# Shaping a nanobody against a thiamine-binding protein domain

The target is a thiamine-binding protein domain-containing protein from an Acidimicrobiaceae bacterium, and the sequence here may be just one domain of it. The site spans a helix, an acidic strand and neighbouring loops.

Target sequence: MLSRMRIEFTIEPWVEGGHPPYVVAAVSTAEASGLDIDLGPFGTGVEGPADELYRLVPSVLEAAMTAGAERVSLQISWVPDR

Starting nanobody: EVQLVESGGGVVQPGGSLRLSCAASGSGFRIYIMAWYRQAPGKQRELVALITSRGRIYSADSVKGRFTISRVNAKDTVYLQMNSLRPEDTALYYCYMLVYARGDLIDYWGQGTLVTVSS

Predicted structure:
């Protein structure tokens, strides 16, 4: 039974040396979920129960696009229990 | 406000080792990324190694196998273990942290610590 997922999102356009409002908006939305956030240079990872992540994705997409993102790319995968 | 304090630089012979450390002072923040950058004279600042809050690591190809980044989240501290040092590793090494505080992402930089590798 697979119960945990990981999403990784990237938000465009990328701005060297800065944190655009749409990136901050997306990260803040993910932070508010209380889920396990792993912000890295290649994108932001969020790991947790699948039902929580399915609810989080639309919120992150809306936050980013409303704040001016041109594109959000998502990868979704199952996290093996062991 | 966050201040970064680096230490551990110095002069060492080729093949030698040094350990850099950098601690963040302050409270009310979460540190997503800790990293080390370096800048040699006449060159652009480059990433040496980076570690995320969950321990994911990226290192420049030029230092893989020789340098190891680590962090201790309870101390807000990042380390760089530098082994098998070469003259081309001579540079000013900067601590960097990406911090989340009060709904914003903030970059913090240390003042730099000099590493010199020479006979």
């Amino acid at each position: 039974m697979l119960s945990r997922m990981r999403i990784e999102f990237t938000i465009e356009p990328w701005v060297e040396g800065g944190h655009p409002p749409y990136v901050v908006a997306a990260v803040s939305t993910a932070e508010a979920s209380g889920l396990d956030i792993d912000l890295g240079p290649f994108g932001t990872g969020v790991e947790g129960p699948a039902d929580e992540l399915y609810r989080l994705v639309p919120s992150v997409l809306e936050a980013a696009m409303t704040a001016g993102a041109e594109r959000v790319s998502l990868q979704i995968s199952w996290v093996p229990d062991r | 406000e966050v201040q970064l304090v680096e230490s551990g630089g110095g002069v060492v012979q080729p093949g030698g080792s040094l350990r850099l450390s950098c601690a963040a002072s302050g409270s009310g923040f979460r540190i997503y990324i800790m990293a080390w950058y370096r800048q040699a004279p006449g060159k652009q600042r480059e990433l040496v190694a980076l570690i995320t809050s969950r321990g994911r690591i990226y290192s420049a190809d030029s230092v893989k196998g020789r340098f190891t980044i680590s962090r201790v989240n309870a101390k807000d501290t990042v380390y760089l273990q530098m082994n098998s040092l070469r003259p081309e590793d001579t540079a000013l090494y900067y601590c960097y942290m990406l911090v989340y505080a009060r709904g914003d992402l903030i970059d913090y930089w240390g003042q730099g610590t000099l590493v010199t590798v020479s006979s």

Numbering is sequential along each chain, with no antibody scheme. All structures and binding outcomes here are computed predictions, not measurements.

The nanobody starts with all three binding loops engaged. CDR1 reaches the target's Glu31 and Leu39, CDR2 follows the target from Asp36 on the strand to Phe42 in the next loop, and CDR3 covers the target's helix and His19. Each mutant is built from and compared with the working design, the best so far. All changes are in the nanobody.

## Around the helix and His19

Should we expect phenylalanine in place of Tyr96, histidine in place of Tyr100 and asparagine in place of Asp107 to boost binding?

Result: No, expect a large decline. In the working design, these CDR3 residues meet the target's helix and His19, with hydrogen bonds from Tyr100 to target Ser28 and from Asp107 to His19. The mutant cannot be placed reliably, so the fate of those bonds is unknown.

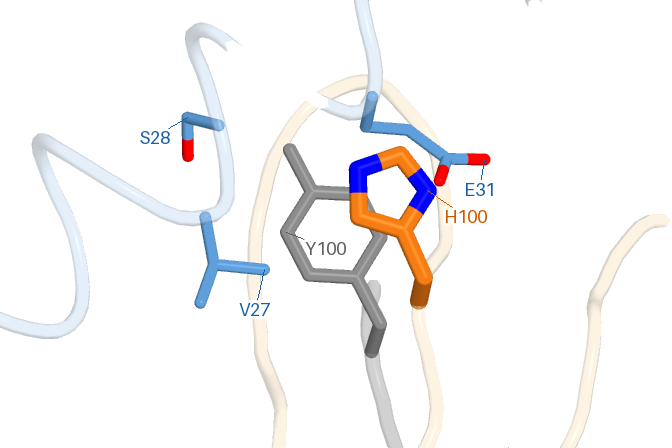
Histidine (orange) in place of Tyr100 (gray), with target Val27, Ser28 and Glu31 (blue). Here and below, any dashes link polar atoms that lie close in one sampled model; a bond that most other predictions lack is treated as absent in the text.

What is the expected affinity change with valine in place of both Arg30 and Ile33, and proline in place of Leu98?

Result: None to speak of, and the starting design stays. The nanobody sits differently, giving up Arg30's salt bridge to target Glu31. Positions 33 and 98 move from the target's Leu39, Gly40 and His19 onto its helix, which may compensate.

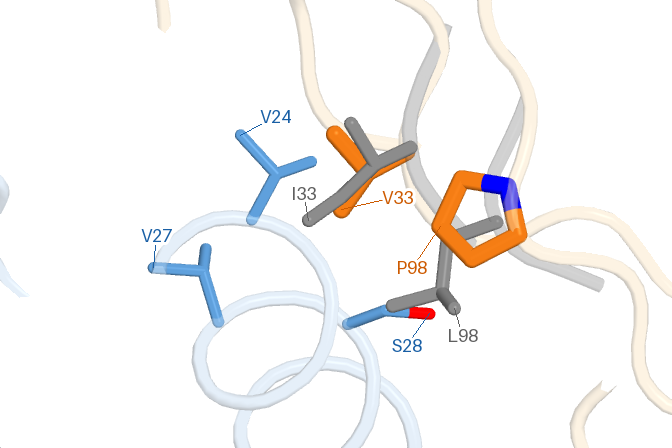
Valine in place of Ile33 and proline in place of Leu98 by target Val24, Val27 and Ser28, with the old binder overlaid on the new pose.

## Along the acidic strand

True or false: glutamine in place of Thr52 and phenylalanine in place of Arg54 would cost predicted binding.

Result: False; predicted binding rises, and this becomes the working design. In CDR2, Gln52 keeps the hydrogen bond to target Asp38 and also reaches Leu39 and Gly40. Phe54 lies against target Asp36, Ile37, Asp38 and Glu47, and its backbone bonds to Asp38. The broader fit may outweigh the salt bridges lost at positions 54 and 56.

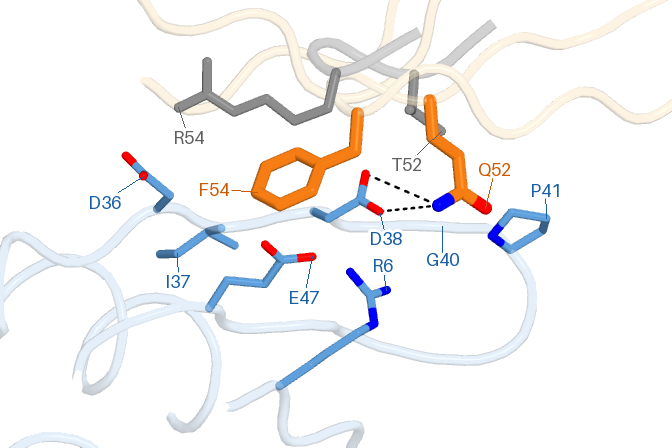
Phenylalanine in place of Arg54 and glutamine in place of Thr52, with target Asp36, Ile37, Asp38 and Glu47.

Should we expect tighter binding from isoleucine in place of Gln52 and arginine in place of Phe54?

Result: No, expect a decline. Ile52's side chain cannot hydrogen-bond to target Asp38, and the nanobody's Ser53 loses its bond to the target backbone. Arg54 forms salt bridges with target Asp38 and Glu47, but nearby target Arg6 may repel it.

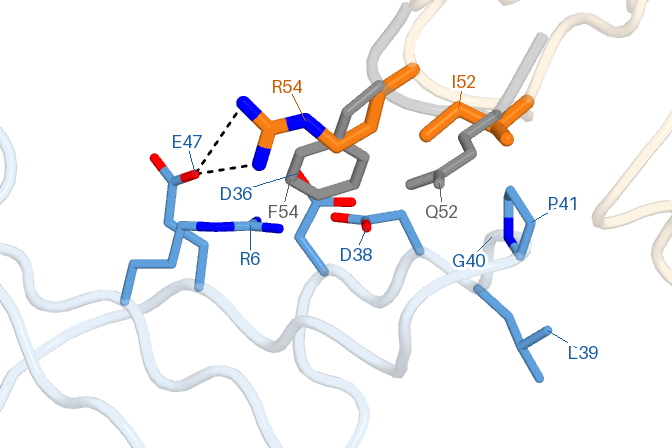
Arginine in place of Phe54 and isoleucine in place of Gln52, with target Arg6, Asp38 and Glu47.

How is affinity expected to shift with asparagine in place of Tyr32 and isoleucine in place of Ser53?

Result: A predicted increase, and both changes are carried forward. The contacts do not readily explain it. Tyr32's hydrogen bond to target Glu31 disappears, as do Ser53's to target Ile37 and Asp38, and both replacements only graze the surface. The nanobody's Leu98 does gain contact with target Leu39.

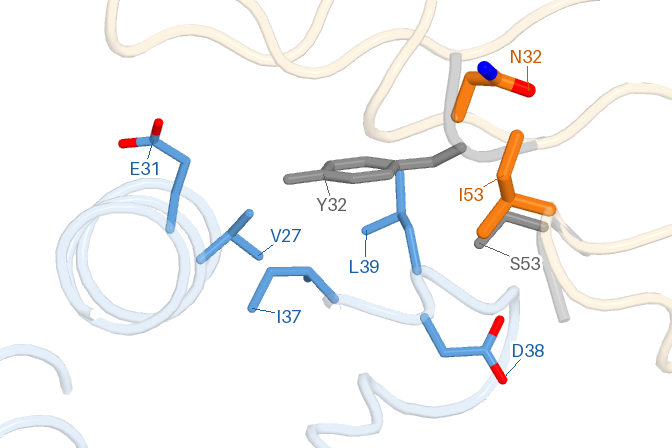
Asparagine in place of Tyr32 and isoleucine in place of Ser53, with target Glu31, Ile37, Asp38 and Leu39.

True or false: alanine in place of Ile33 and arginine in place of Phe54 would weaken modelled binding.

Result: True, modelled binding falls. Ile33 rests on target Leu39 and Gly40, which the shorter alanine hardly reaches. Arg54 pairs with target Asp36 and Glu47 but again sits near the positive Arg6. Either change could be responsible.

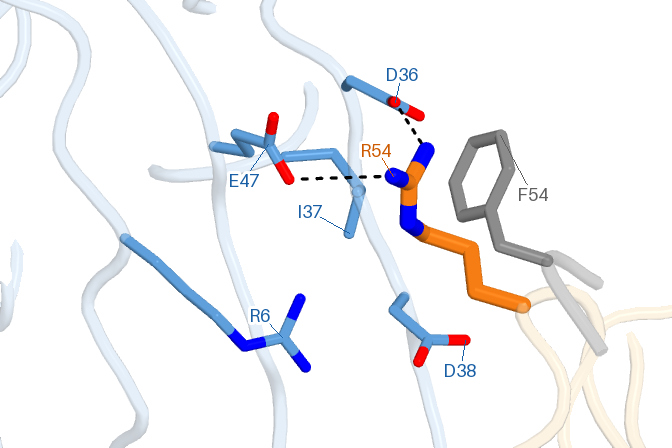
Arginine in place of Phe54, with target Arg6, Asp36, Asp38 and Glu47.

## Across the CDR2 and CDR3 surfaces

Should we expect a boost from glutamate in place of Leu50, tryptophan in place of Tyr58 and tyrosine in place of Leu105?

Result: No, expect a steep decline. Leu50 and Tyr58 normally cover target Pro41, while Leu105 meets target His19, Val24 and Leu39. Added charge and bulk may suit these largely nonpolar patches poorly, though there is no dependable structure to check.

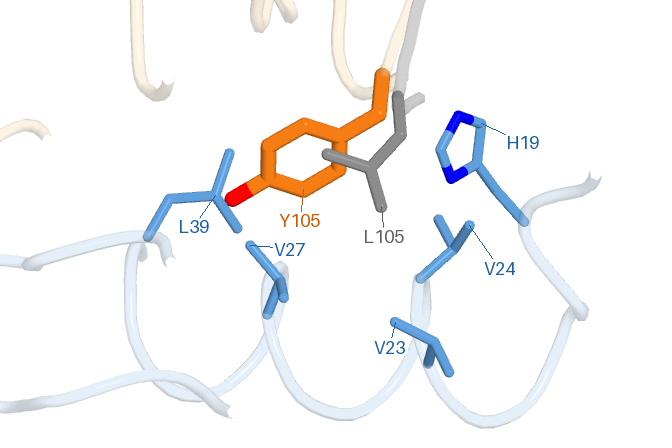
Tyrosine in place of Leu105, overlaid on the earlier pose, with target His19, Val24 and Leu39.

What is the expected affinity change with glutamate in place of Ile53 and leucine in place of Asp104?

Result: A large predicted decrease. Both positions make little contact before or after, so contacts offer no clear explanation. One possibility is that Glu53 brings unwelcome negative charge near target Asp38.

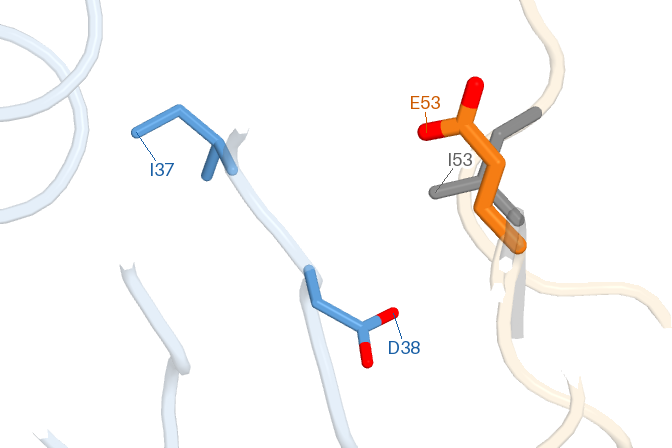
Glutamate in place of Ile53, with target Ile37 and Asp38.

True or false: tyrosine in place of Phe54 and asparagine in place of Asp104 would reduce predicted binding.

Result: True, and the predicted loss is large. Phe54 lies on target Asp36 and Asp38, while Asp104 just brushes target Val24. Adding a hydroxyl and removing a charge seem modest, yet no convincing complex emerges, and the cause is unclear.

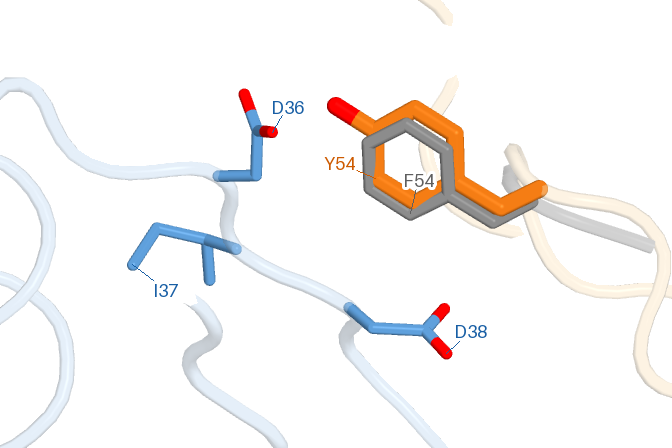
Tyrosine in place of Phe54, with target Asp36, Ile37 and Asp38.

Should we expect histidine in place of Arg56 and threonine in place of Tyr100 to strengthen binding?

Result: No, expect a sharp decline. Arg56 has a salt bridge to target Glu8 in the working design, and Tyr100 spans target Val27, Ser28 and Glu31. The mutant's placement is uncertain, but mostly neutral histidine and short threonine seem unlikely to fill those roles.

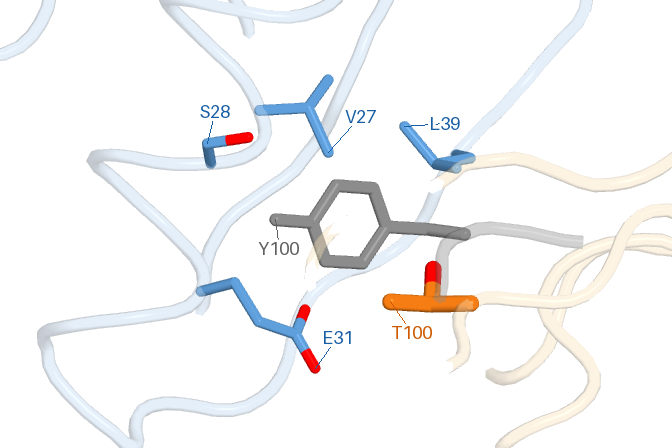
Threonine in place of Tyr100, with target Val27, Ser28 and Glu31.

## Between helix and strand

What should happen to predicted affinity with valine in place of both Ile31 and Ile53, and methionine in place of Leu105?

Result: A large predicted decrease. Ile31 in CDR1 and Leu105 in CDR3 both lean on target Leu39, while Ile53 is peripheral. All the replacements are hydrophobic, so shape may matter here, though the mutant gives no reliable geometry.

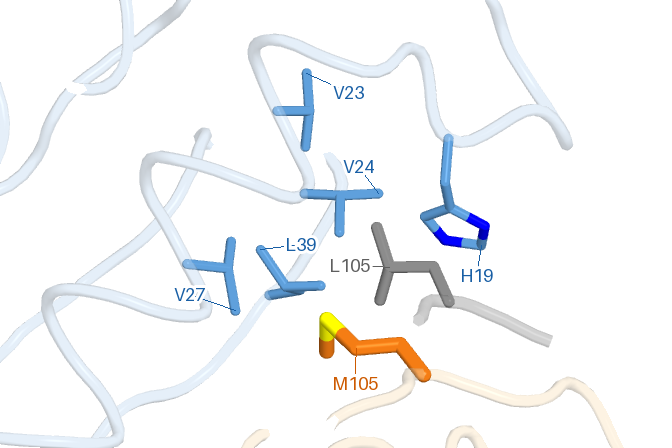
Methionine in place of Leu105, with target His19, Val24 and Leu39.

True or false: glutamine in place of Tyr100 and glutamate in place of Gly103 would cost computed binding.

Result: True, computed binding drops steeply. Glutamine removes the ring lying on the helix, and glutamate adds bulk and charge where Gly103 skims target Val24 and Ser28. Either might explain why the mutant finds no clear placement.

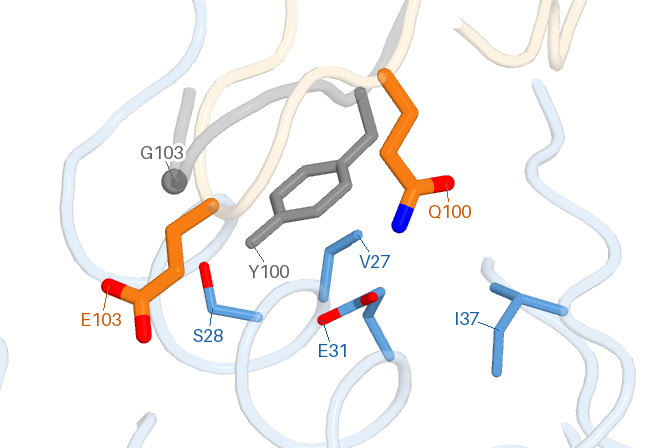
Glutamine in place of Tyr100 and glutamate in place of Gly103, overlaid on the earlier pose, with target Val27, Ser28 and Glu31.

Should we expect a gain from histidine in place of Phe54, aspartate in place of Leu98 and valine in place of Gly103?

Result: No, expect a large decline. Aspartate puts a charge where Leu98 meets target His19 and Leu39, histidine makes the ring on the strand more polar, and valine may crowd the helix. Without a trustworthy complex, these causes remain guesses.

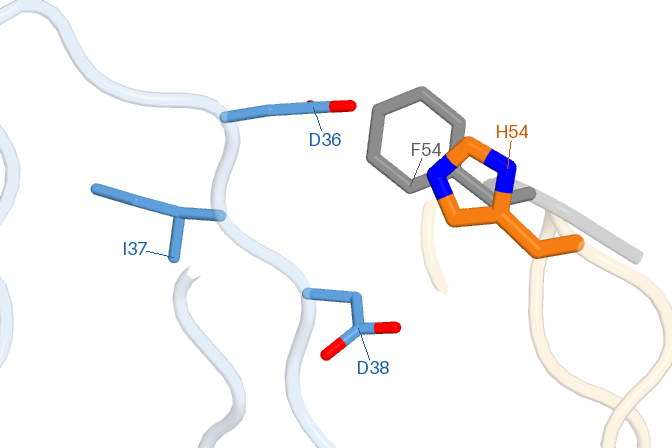
Histidine in place of Phe54, with target Asp36, Ile37 and Asp38.

What affinity change is expected with lysine in place of Arg56, tryptophan in place of Tyr100 and glycine in place of Asp104?

Result: A large predicted decrease. Lysine keeps the charge that pairs with target Glu8, but has a shorter reach. Tryptophan may be too bulky for Tyr100's spot on the helix, and glycine may loosen CDR3. The modelled arrangement is too uncertain to tell.

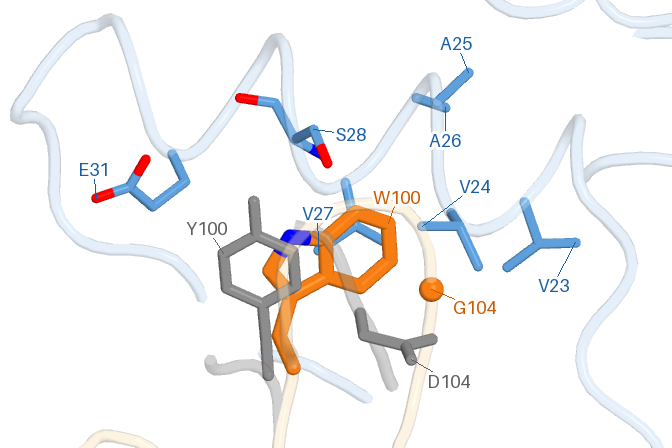
Tryptophan in place of Tyr100 and glycine in place of Asp104, overlaid on the earlier pose, with target Val24, Val27, Ser28 and Glu31.

## Around the target's Leu39 and Gly40

True or false: histidine in place of Ile33, tyrosine in place of Phe54 and phenylalanine in place of Tyr58 would lower predicted binding.

Result: True, predicted binding is far weaker. A polar ring may fit poorly where Ile33 meets target Leu39 and Gly40. The other changes add a hydroxyl by the strand and remove one by target Pro41 and Phe42. No reliable structure emerges to show which matters.

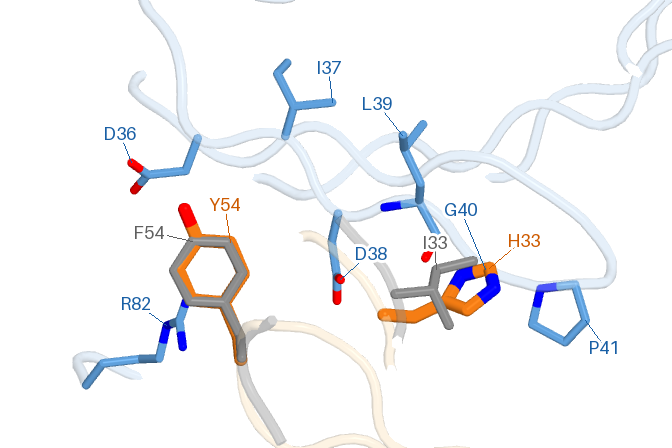
Tyrosine in place of Phe54 and histidine in place of Ile33, with target Asp36 through Pro41.

Should we expect leucine in place of Ile33, threonine in place of Gln52 and phenylalanine in place of Tyr100 to boost binding?

Result: Yes, a boost is predicted, and this becomes the working design. Leu33 still covers target Leu39 and Gly40, and Thr52 still bonds to target Asp38. Phe100 keeps the helix contacts without the hydrogen bond to target Ser28, suggesting that the ring is what counts. The nanobody's Phe54 also regains target Ile37 and Glu47 and its backbone bond to Asp38. No single change can take the credit.

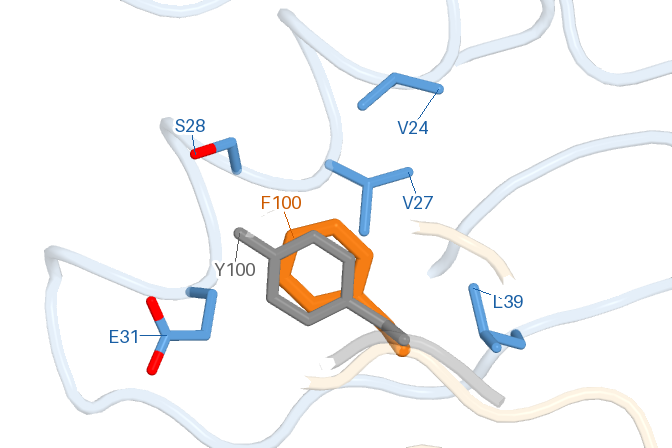
Phenylalanine in place of Tyr100, with target Val27, Ser28 and Glu31.

What is the expected affinity change with valine in place of Ile31, alanine in place of Leu33 and aspartate in place of Tyr58?

Result: A large predicted decrease. All three side chains shrink. Position 31 lets go of target Glu31, Ile37 and Leu39, Ala33 only skims target Leu39 and Gly40, and position 58 leaves target Pro41 and Phe42. Salt bridges gained by the nanobody's Arg30 and Arg56 apparently cannot compensate.

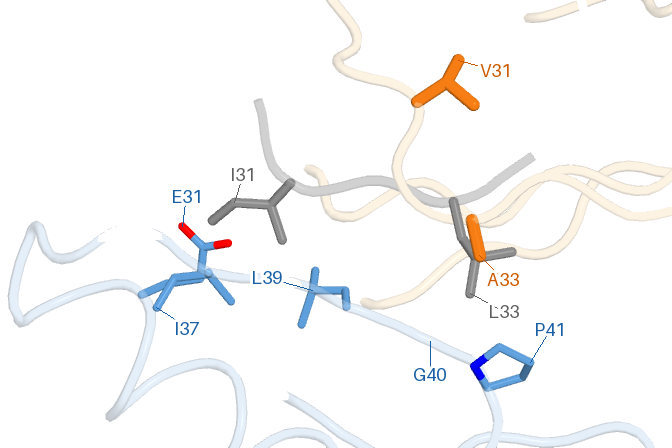
Alanine in place of Leu33 and valine in place of Ile31, with target Glu31, Ile37, Leu39 and Gly40.

## What this target wants from a binder

The best design overall differs from the start by Asn32, Leu33, Ile53, Phe54 and Phe100. It is predicted to bind far better, with a confidently modelled interface.

Final nanobody: EVQLVESGGGVVQPGGSLRLSCAASGSGFRINLMAWYRQAPGKQRELVALITIFGRIYSADSVKGRFTISRVNAKDTVYLQMNSLRPEDTALYYCYMLVFARGDLIDYWGQGTLVTVSS

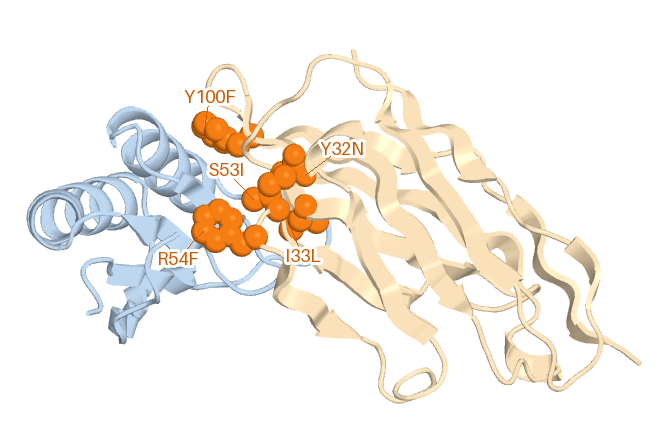
The final complex, with the target pale blue, the nanobody pale orange and side chains that differ from the start as orange spheres.

Every mutant combines changes, so preferences at single positions are inferences. The predictions favor aliphatic side chains around target Leu39, supplied by the nanobody's Ile31, Leu33, Leu98 and Leu105. They also favor plain aromatic rings on either side, with Phe54 on the strand and Phe100 on the helix. The nanobody's Leu50 and Tyr58 cover the loop at target Pro41, while Thr52 and Asp107 provide hydrogen bonds to target Asp38 and His19 respectively.

The predictions generally disfavor shrinking those nonpolar contacts or putting charges into them. Mutants with arginine, tyrosine or histidine in place of Phe54 all fare worse, as do those with histidine, threonine, glutamine or tryptophan at position 100. Although the site is acidic, the predictions favor close-fitting nonpolar surface and well-placed hydrogen bonds over extra salt bridges.